# Mutations in a nanobody against Anaerobutyricum ribonuclease H

The nanobody covered a patch of Anaerobutyricum ribonuclease H where strands, loops and a helix met, and where acidic side chains lay among hydrophobic ones. All structures and binding outcomes described here were computed, not measured.

Target sequence: MEVHIYIGTDSKAPRVQPRKYGYVLACTLKGKLATKQGFKETTGTYNRATLEAITEAVARVVKPSEIHIHTENVLILTMLEENLDRWEQNGYVTTKGEPVANGDLWKQLKEKAGENLLLSEPGKHEYSMWIQEQLKRVTTNC

Starting nanobody: DVQLQASGGGSVQAGGSLRLSCVASQNDINFQSMGWYRQVPGSQRERVALILGKNIEYAGSVEGRFTISRDNAKNSIYLQMNNLKPEDSAVYYCRAAKSREYWGQGTQVTVSS

This is the structural model for those sequences.
Amino acid sequence: MEVHIYIGTDSKAPRVQPRKYGYVLACTLKGKLATKQGFKETTGTYNRATLEAITEAVARVVKPSEIHIHTENVLILTMLEENLDRWEQNGYVTTKGEPVANGDLWKQLKEKAGENLLLSEPGKHEYSMWIQEQLKRVTTNC
Amino acid sequence: DVQLQASGGGSVQAGGSLRLSCVASQNDINFQSMGWYRQVPGSQRERVALILGKNIEYAGSVEGRFTISRDNAKNSIYLQMNNLKPEDSAVYYCRAAKSREYWGQGTQVTVSS
Repeated sequence: MEVHIYIGTDSKAPRVQPRKYGYVLACTLKGKLATKQGFKETTGTYNRATLEAITEAVARVVKPSEIHIHTENVLILTMLEENLDRWEQNGYVTTKGEPVANGDLWKQLKEKAGENLLLSEPGKHEYSMWIQEQLKRVTTNC
Repeated sequence: DVQLQASGGGSVQAGGSLRLSCVASQNDINFQSMGWYRQVPGSQRERVALILGKNIEYAGSVEGRFTISRDNAKNSIYLQMNNLKPEDSAVYYCRAAKSREYWGQGTQVTVSS
């Protein structure tokens, strides 16, 4: 099955701070688009919030799927593409032997992915503006 | 880098059979996903058959006529196409993926009435 996950955050600031993130899961079922979404608050870096969103969305895929991950966070996608398999094999350590940043979430992501294929789709996407608007409403509604 | 070589296409009468083959240039990659796609000029590429881990899926239009198989020892996937119809005429592409996806160059299948 082909699944698309679209990620957004309210800030790309690299520092640890309170943040909001959201995601949209989309797939075609019997020729019809089906979507699910989630929005949460967290405290952490832009990279950590991106990873939380991806991990949460992947965990909601119930059928073995090819998952296309859409985010503007090119660094996270590069790590997913180039580093994650090696980190799983070496226990999530850098070449200097130190723990990988956000290694706990990278491990959870790999575990939740299971038999799913994860593919990178960098850049703005069709839900970018919609997610940004929803994140403003979450703050307002509290 | 990985190259996929697709072969086995050709011309056949309706009701006939063809067997497509796709061989990966490197055999040290354990692909998570392997499949066959087809494209008619001017249309979107469509998935025909997929192996994802232990799961196999087919497009409804080919169910019961096509069989995808995989030989890990030869780094190959196959598509056995039986009872071919004119609407099966297309360029067939093989695809393999793990953290990246790789595509074959395509092989033409032409089915005559």

Residues were numbered sequentially along each chain, not by an antibody scheme. At the start, the target's Glu66 formed a salt bridge with the binder's Arg95, accepted a hydrogen bond from Ser33 and touched Leu50 and Leu52. The target's Leu117 lay against the binder's Gln32 and Ala97. Each mutant was made from, and compared with, the incumbent, meaning the best design up to that point.

## Leu50Met and Ala97Phe

Combining Leu50Met in CDR2 with Ala97Phe in CDR3 gave a far poorer predicted binder than the start. Leu50 had rested against the target's Glu66, and Ala97 against its Leu117. The mutant could not be placed reliably, so its contacts were unknown. A phenyl ring may have been too large for the space a methyl group had filled, but the two mutations were not separated.

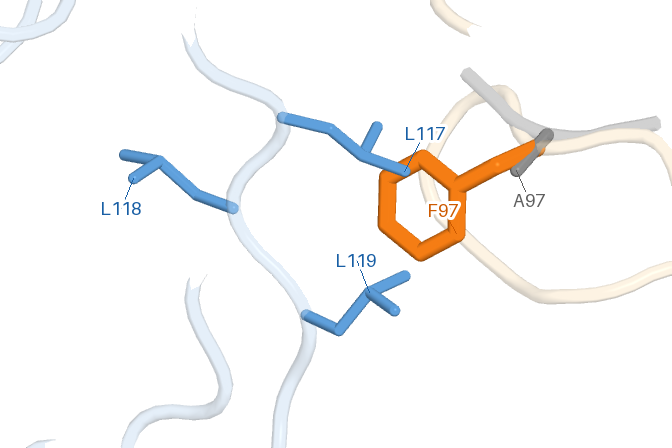
Ala97Phe laid onto the earlier design's pose, with the old side chain in gray, the new one in orange and target residues Leu117, Leu118 and Leu119 in blue. Only one of the repeated predictions is pictured each time, with dashes for its possible hydrogen bonds; only those that persist from model to model count as bonds in the text.

## Ala97Tyr

Ala97Tyr on its own scored far below the starting design. The alanine had touched the target's Leu117, whereas the tyrosine mutant yielded no dependable model of the complex. An aromatic residue here was thus enough to do the damage, which suggested that there was little room against the target strand.

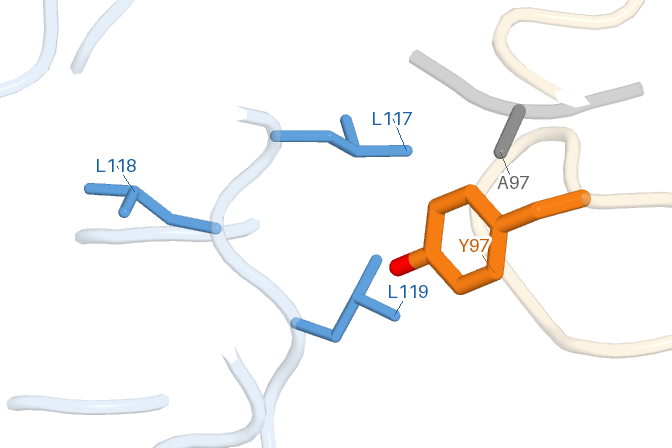
Ala97Tyr beside target residues Leu117, Leu118 and Leu119.

## Asn55Met and Ala97Phe

With Asn55Met in CDR2 and Ala97Phe together, computed binding went down sharply. Asn55 had touched the target's Pro64 and hydrogen-bonded to its Glu115, a bond that a methionine side chain could not donate. No trustworthy pose emerged. Crowding between position 97 and the target's Leu117 was again a plausible cause, leaving the effect of Met55 unresolved.

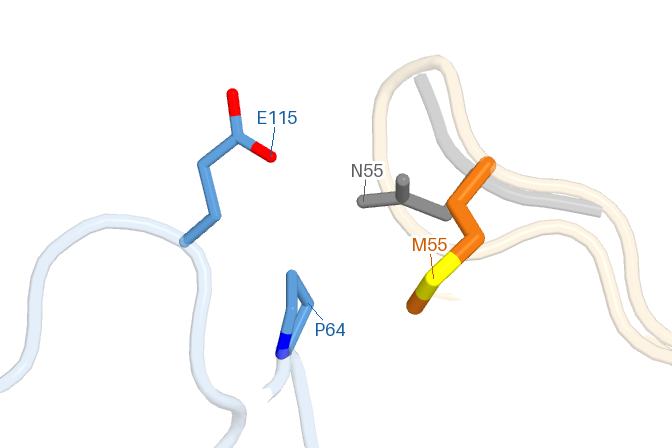
Asn55Met laid onto the earlier design's pose, near target residues Pro64 and Glu115.

## Leu52Met and Ser99Tyr

The mutant carrying Leu52Met in CDR2 and Ser99Tyr in CDR3 was a better predicted binder and became the incumbent. Ser99 had reached only the target's Glu81. Tyr99 lay against the target's Leu80, Glu81, Asp85 and Leu118 and hydrogen-bonded to Asp85, while its backbone paired with that of Leu118 and Ser120. It thereby linked a helix and a strand of the target.

Met52 kept the leucine's contacts with the target's Pro64 and Ser65 but left Glu66. The binder's Leu50, Asn55 and Glu57 also lost touch with the target's Glu66, Pro64 and Met1, respectively. The tyrosine's broader footprint probably outweighed these losses, although this mutant alone could not apportion the gain.

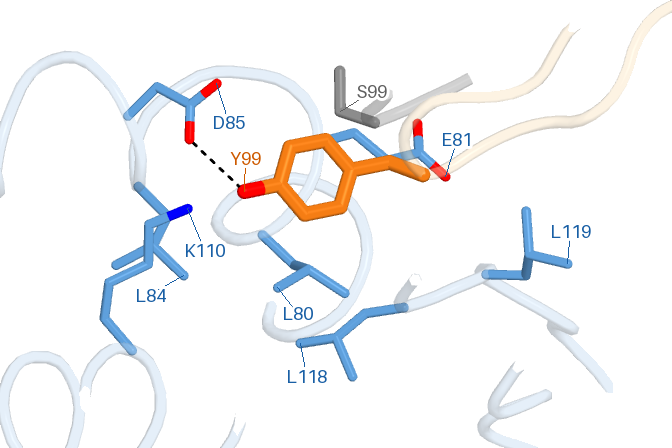
Ser99Tyr among target residues Leu80, Glu81, Asp85, Lys110 and Leu118.

## Tyr99Arg

Tyr99Arg was predicted to bind far more weakly than the new incumbent. Arginine might have seemed a match for the target's Glu81 and Asp85, but the prediction settled on no reliable arrangement. A flexible, charged chain was presumably a poor substitute for a ring that also lay against the target's Leu80 and Leu118.

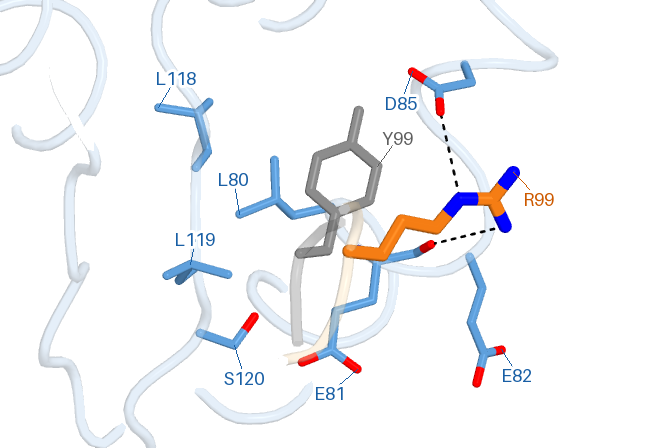
Tyr99Arg with target residues Leu80, Glu81, Asp85, Leu118 and Ser120.

## Tyr99Phe

Tyr99Phe was greatly inferior by the score. Phenylalanine still met the target's Leu80, Glu81 and Leu118 and kept the backbone bond to Ser120. It lost all contact with Asp85 and the backbone bond to Leu118, and the binder's Ala97 came away from the target's Leu117. Since only a hydroxyl had been removed, its bond to Asp85 appeared to help seat the surrounding loop.

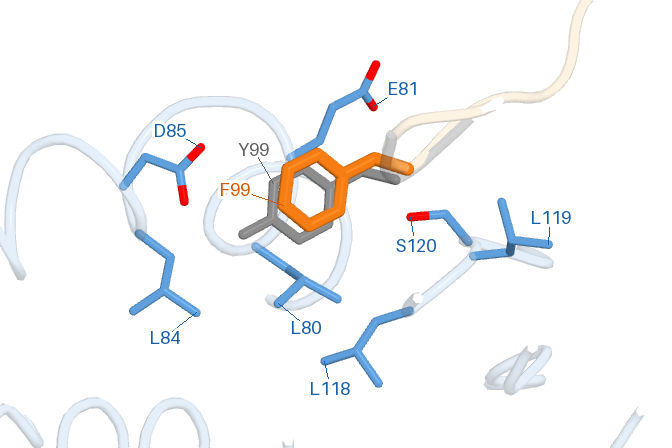
Tyr99Phe near target residues Leu80, Glu81, Asp85, Leu118 and Ser120.

## Gly53Asn

Gly53Asn in CDR2 scored above the incumbent and was carried forward. Glycine had made no consistent contact, whereas asparagine hydrogen-bonded to the backbone of the target's Glu115. The short amide likely gave CDR2 an added hold on this target loop without demanding much space.

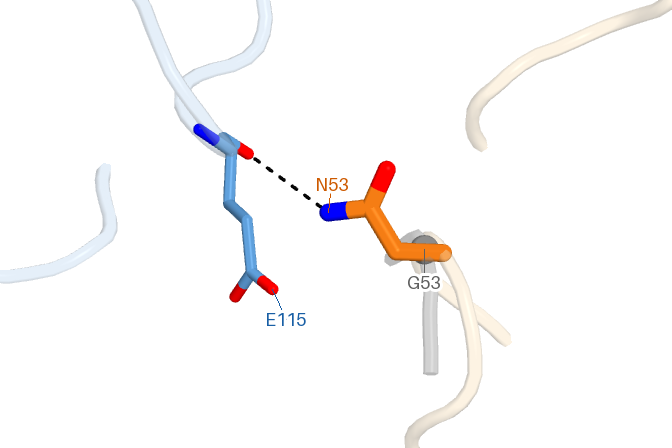
Gly53Asn next to target residue Glu115.

## Met52Lys

Computed binding went down with Met52Lys. In the incumbent, Met52 now lay against the target's Leu117, and lysine did the same. Around that leucine, the binder's Ser33 gained contact and Ala97 lost it. This shift, or the cost of holding a charge beside a hydrophobic side chain, may have accounted for the decline.

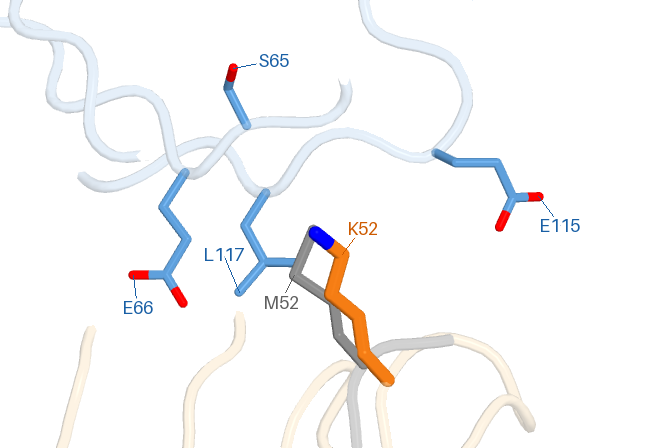
Met52Lys among target residues Ser65, Glu66, Glu115 and Leu117.

## Ser33Ala and Tyr99Ser

Pairing Ser33Ala in CDR1 with Tyr99Ser produced a poorer predicted binder. Ser33 had only grazed the target's Glu66 and Leu117, and alanine just brushed Leu117. Ser99 retained contact with the target's Glu81 and backbone pairing with Ser120. It gave up Leu80, Leu118 and the hydrogen bonds that the incumbent's tyrosine made to Asp85 and, by this stage, Lys110. The lost tyrosine was the likelier cause, though it was not isolated.

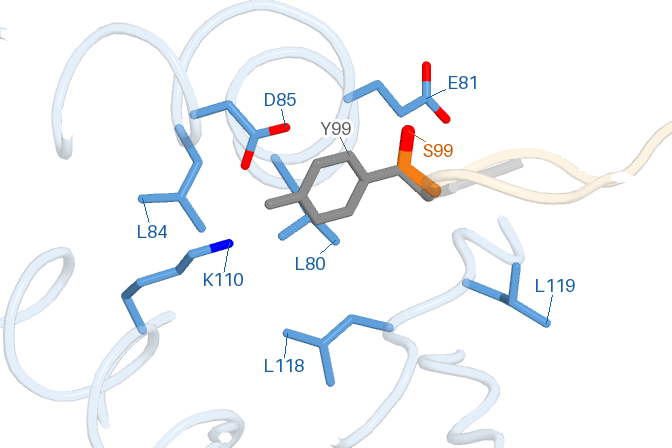
Tyr99Ser with target residues Leu80, Glu81, Asp85, Lys110 and Leu118.

## Asn53Tyr

The Asn53Tyr mutant scored far below the incumbent. Tyrosine leaned on the target's Glu115 and hydrogen-bonded to the backbone of Gly114, replacing the asparagine's bond to the Glu115 backbone. The binder's Gln32 also lost its bond to that backbone. The larger residue seemed to have disturbed the fit of both CDR1 and CDR2 against this loop.

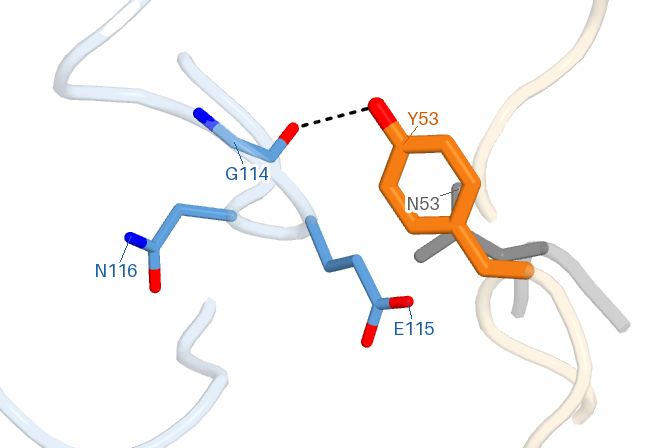
Asn53Tyr beside target residues Gly114, Glu115 and Asn116.

## Tyr99Leu

Tyr99Leu sent computed binding steeply down. Leucine touched the target's Leu80 and Glu81 but made none of the tyrosine's hydrogen bonds, either to Asp85 and Lys110 or to the strand at Leu118 and Ser120. Hydrophobic contact with the helix was apparently not enough to keep CDR3 paired with the strand.

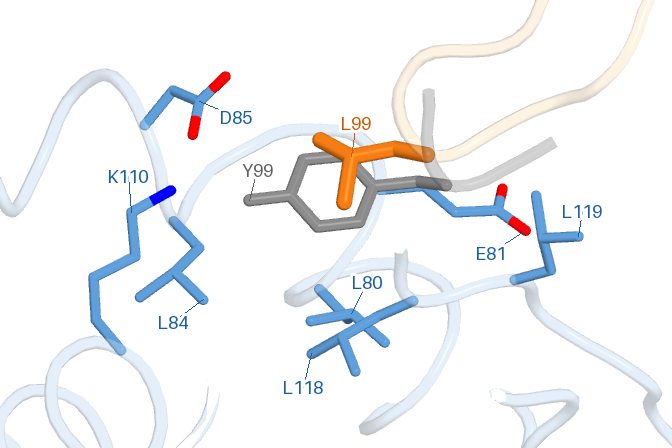
Tyr99Leu near target residues Leu80, Glu81, Asp85, Lys110 and Leu118.

## Met52Gln

Met52Gln scored about level with the incumbent, and methionine was retained. Where methionine had rested on the target's Leu117, glutamine only skimmed Ser65, Glu115 and Leu117, while the binder's Ser33 moved into contact with that leucine. Close contact from position 52 therefore seemed dispensable, and a neutral polar residue was tolerated better than lysine had been.

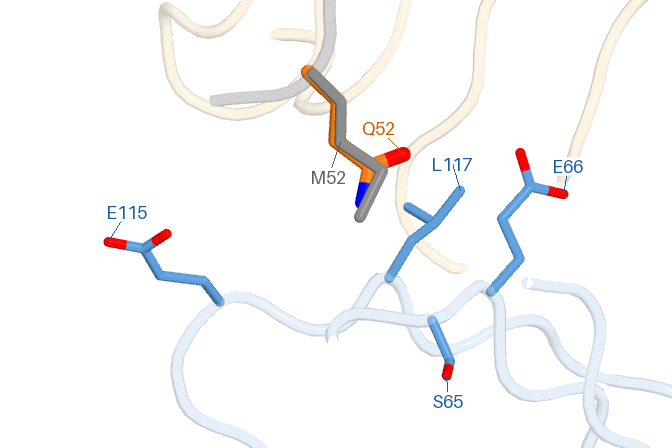
Met52Gln among target residues Ser65, Glu66, Glu115 and Leu117.

## Met52Leu and Tyr99Ile

Together, Met52Leu and Tyr99Ile were predicted to make the nanobody bind much more weakly. No credible pose showed what became of the contact between Met52 and the target's Leu117, or of the network around Tyr99. Isoleucine lacked both ring and hydroxyl, and earlier mutants pointed to that loss, but a contribution from Leu52 could not be excluded.

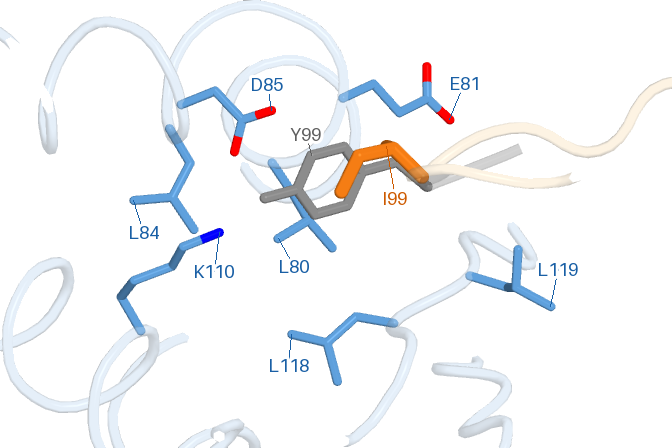
Tyr99Ile with target residues Leu80, Glu81, Asp85, Lys110 and Leu118.

## Leu50Lys

Leu50Lys was superior by the score and became the incumbent. Leu50 no longer had a stable partner on the target, whereas lysine formed a salt bridge with the target's Glu66. The gain plausibly came from replacing an idle hydrophobic side chain with a positive one long enough to reach the carboxylate.

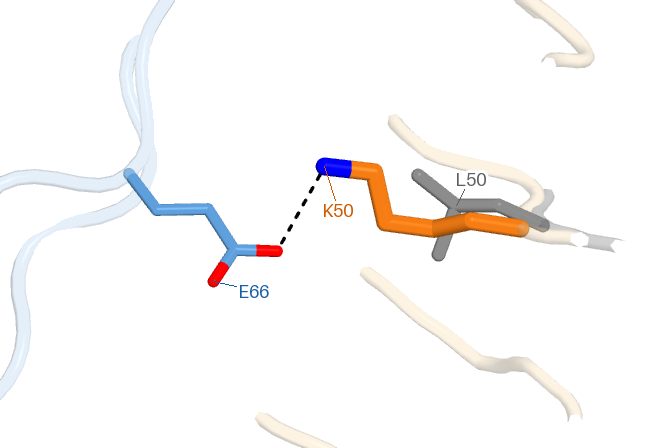
Leu50Lys next to target residue Glu66.

## Ala97Asp

Ala97Asp made a far poorer predicted binder. Aspartate kept the alanine's contact with the target's Leu117 and added Leu119, but brought a negative charge close to Glu66. The binder's Tyr99 lost its backbone pairing with the target's Leu118, while gaining a bond to Ser120. Charge repulsion and a carboxylate confined between leucines probably outweighed the added contacts. As with the aromatic replacements, size may also have mattered.

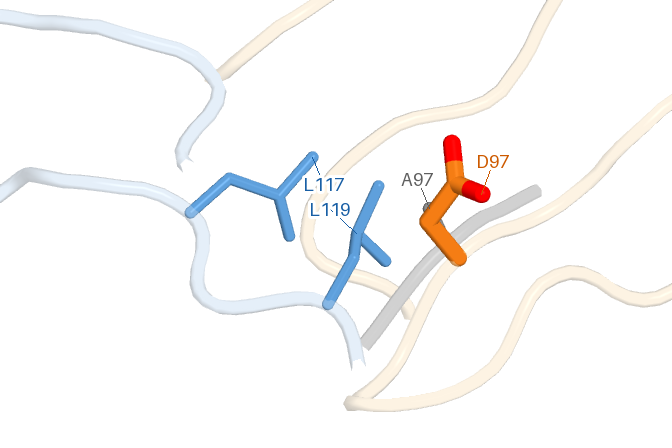
Ala97Asp beside target residues Leu117 and Leu119.

## Lys50Arg

Lys50Arg left computed binding essentially unchanged, so lysine stayed. Arginine preserved the salt bridge to the target's Glu66. The binder's Arg47 also paired with that glutamate, while Met52 lost contact with the target's Ser65. A positive charge at position 50 seemed to matter more than which residue supplied it.

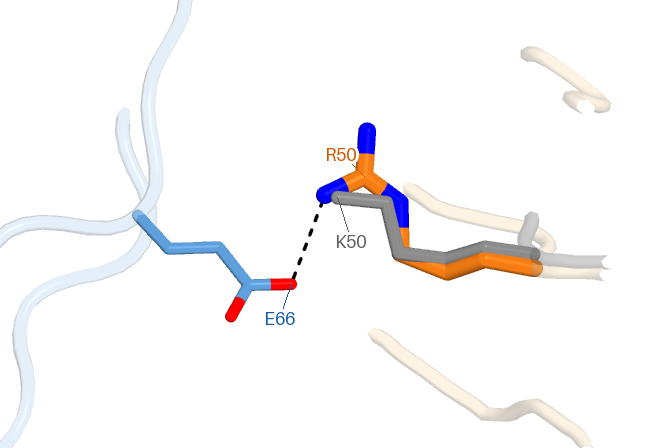
Lys50Arg next to target residue Glu66.

## Asn53Gln and Arg100Gly

The mutant with Asn53Gln and the CDR3 mutation Arg100Gly was far inferior by the score. Asn53 had bonded to the backbone of the target's Glu115, and Arg100 had lain against its Glu81. The new complex was too uncertain to interpret. A longer amide may have missed its partner, or glycine may have loosened CDR3 beside Tyr99, and the two effects could not be told apart.

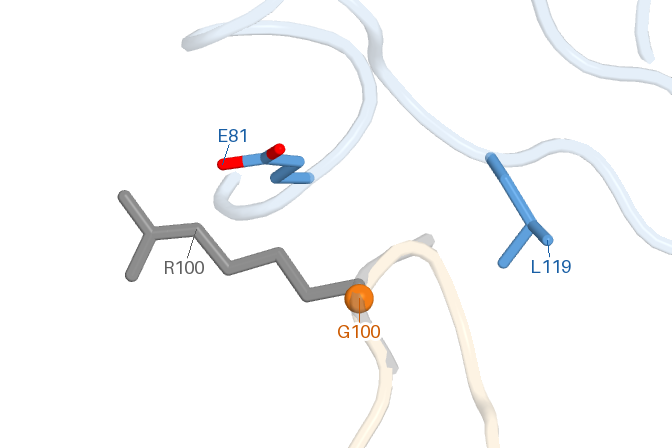
Arg100Gly near target residues Glu81 and Leu119.

## Tyr99Asn

With Tyr99Asn, the nanobody was predicted to bind far more weakly. Asparagine still touched the target's Glu81 and hydrogen-bonded to Asp85, but lost Leu80, Lys110, Leu118 and Ser120. The binder's Ser33 and Met52 picked up the target's Glu66, while Ala97 parted from Leu117. Read alongside Tyr99Phe, this suggested that neither the bond to Asp85 nor the ring sufficed alone.

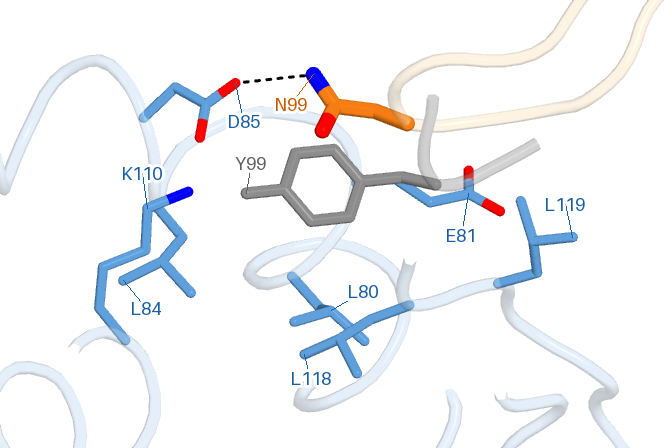
Tyr99Asn among target residues Leu80, Glu81, Asp85, Lys110 and Leu118.

## The design with Leu50Lys, Leu52Met, Gly53Asn and Ser99Tyr

The best design overall carried Leu50Lys, Leu52Met, Gly53Asn and Ser99Tyr. It scored far above the start, and its interface was predicted with confidence.

Final nanobody: DVQLQASGGGSVQAGGSLRLSCVASQNDINFQSMGWYRQVPGSQRERVAKIMNKNIEYAGSVEGRFTISRDNAKNSIYLQMNNLKPEDSAVYYCRAAKYREYWGQGTQVTVSS

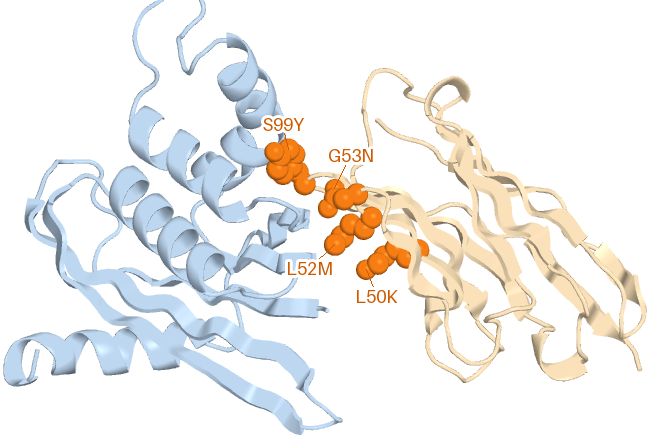
The whole final complex, with the target in pale blue, the binder in pale orange and the side chains that differ from the start as orange spheres.

## What the predictions favored

The clearest preference was for tyrosine at binder position 99. Its ring lay against the target's Leu80, Glu81 and Leu118, its hydroxyl reached Asp85 and Lys110, and its backbone paired with the target strand. In the final model, its neighbours Lys98 and Arg100 met the helix at the target's Asp85 and Glu81, though neither was tested alone.

Elsewhere, the predictions favored lysine or arginine at binder position 50, joining Arg95 at the target's Glu66. They also favored asparagine at 53, joining Gln32 on the backbone of the target's Glu115, and a small, uncharged alanine at 97 against the target's Leu117. Binder position 52 was more permissive and accepted methionine or glutamine.

The changes to avoid, by these predictions, were aromatic or acidic residues at binder position 97, lysine at 52, a bulky tyrosine at 53, and any replacement at 99 that gave up either the ring or its hydroxyl.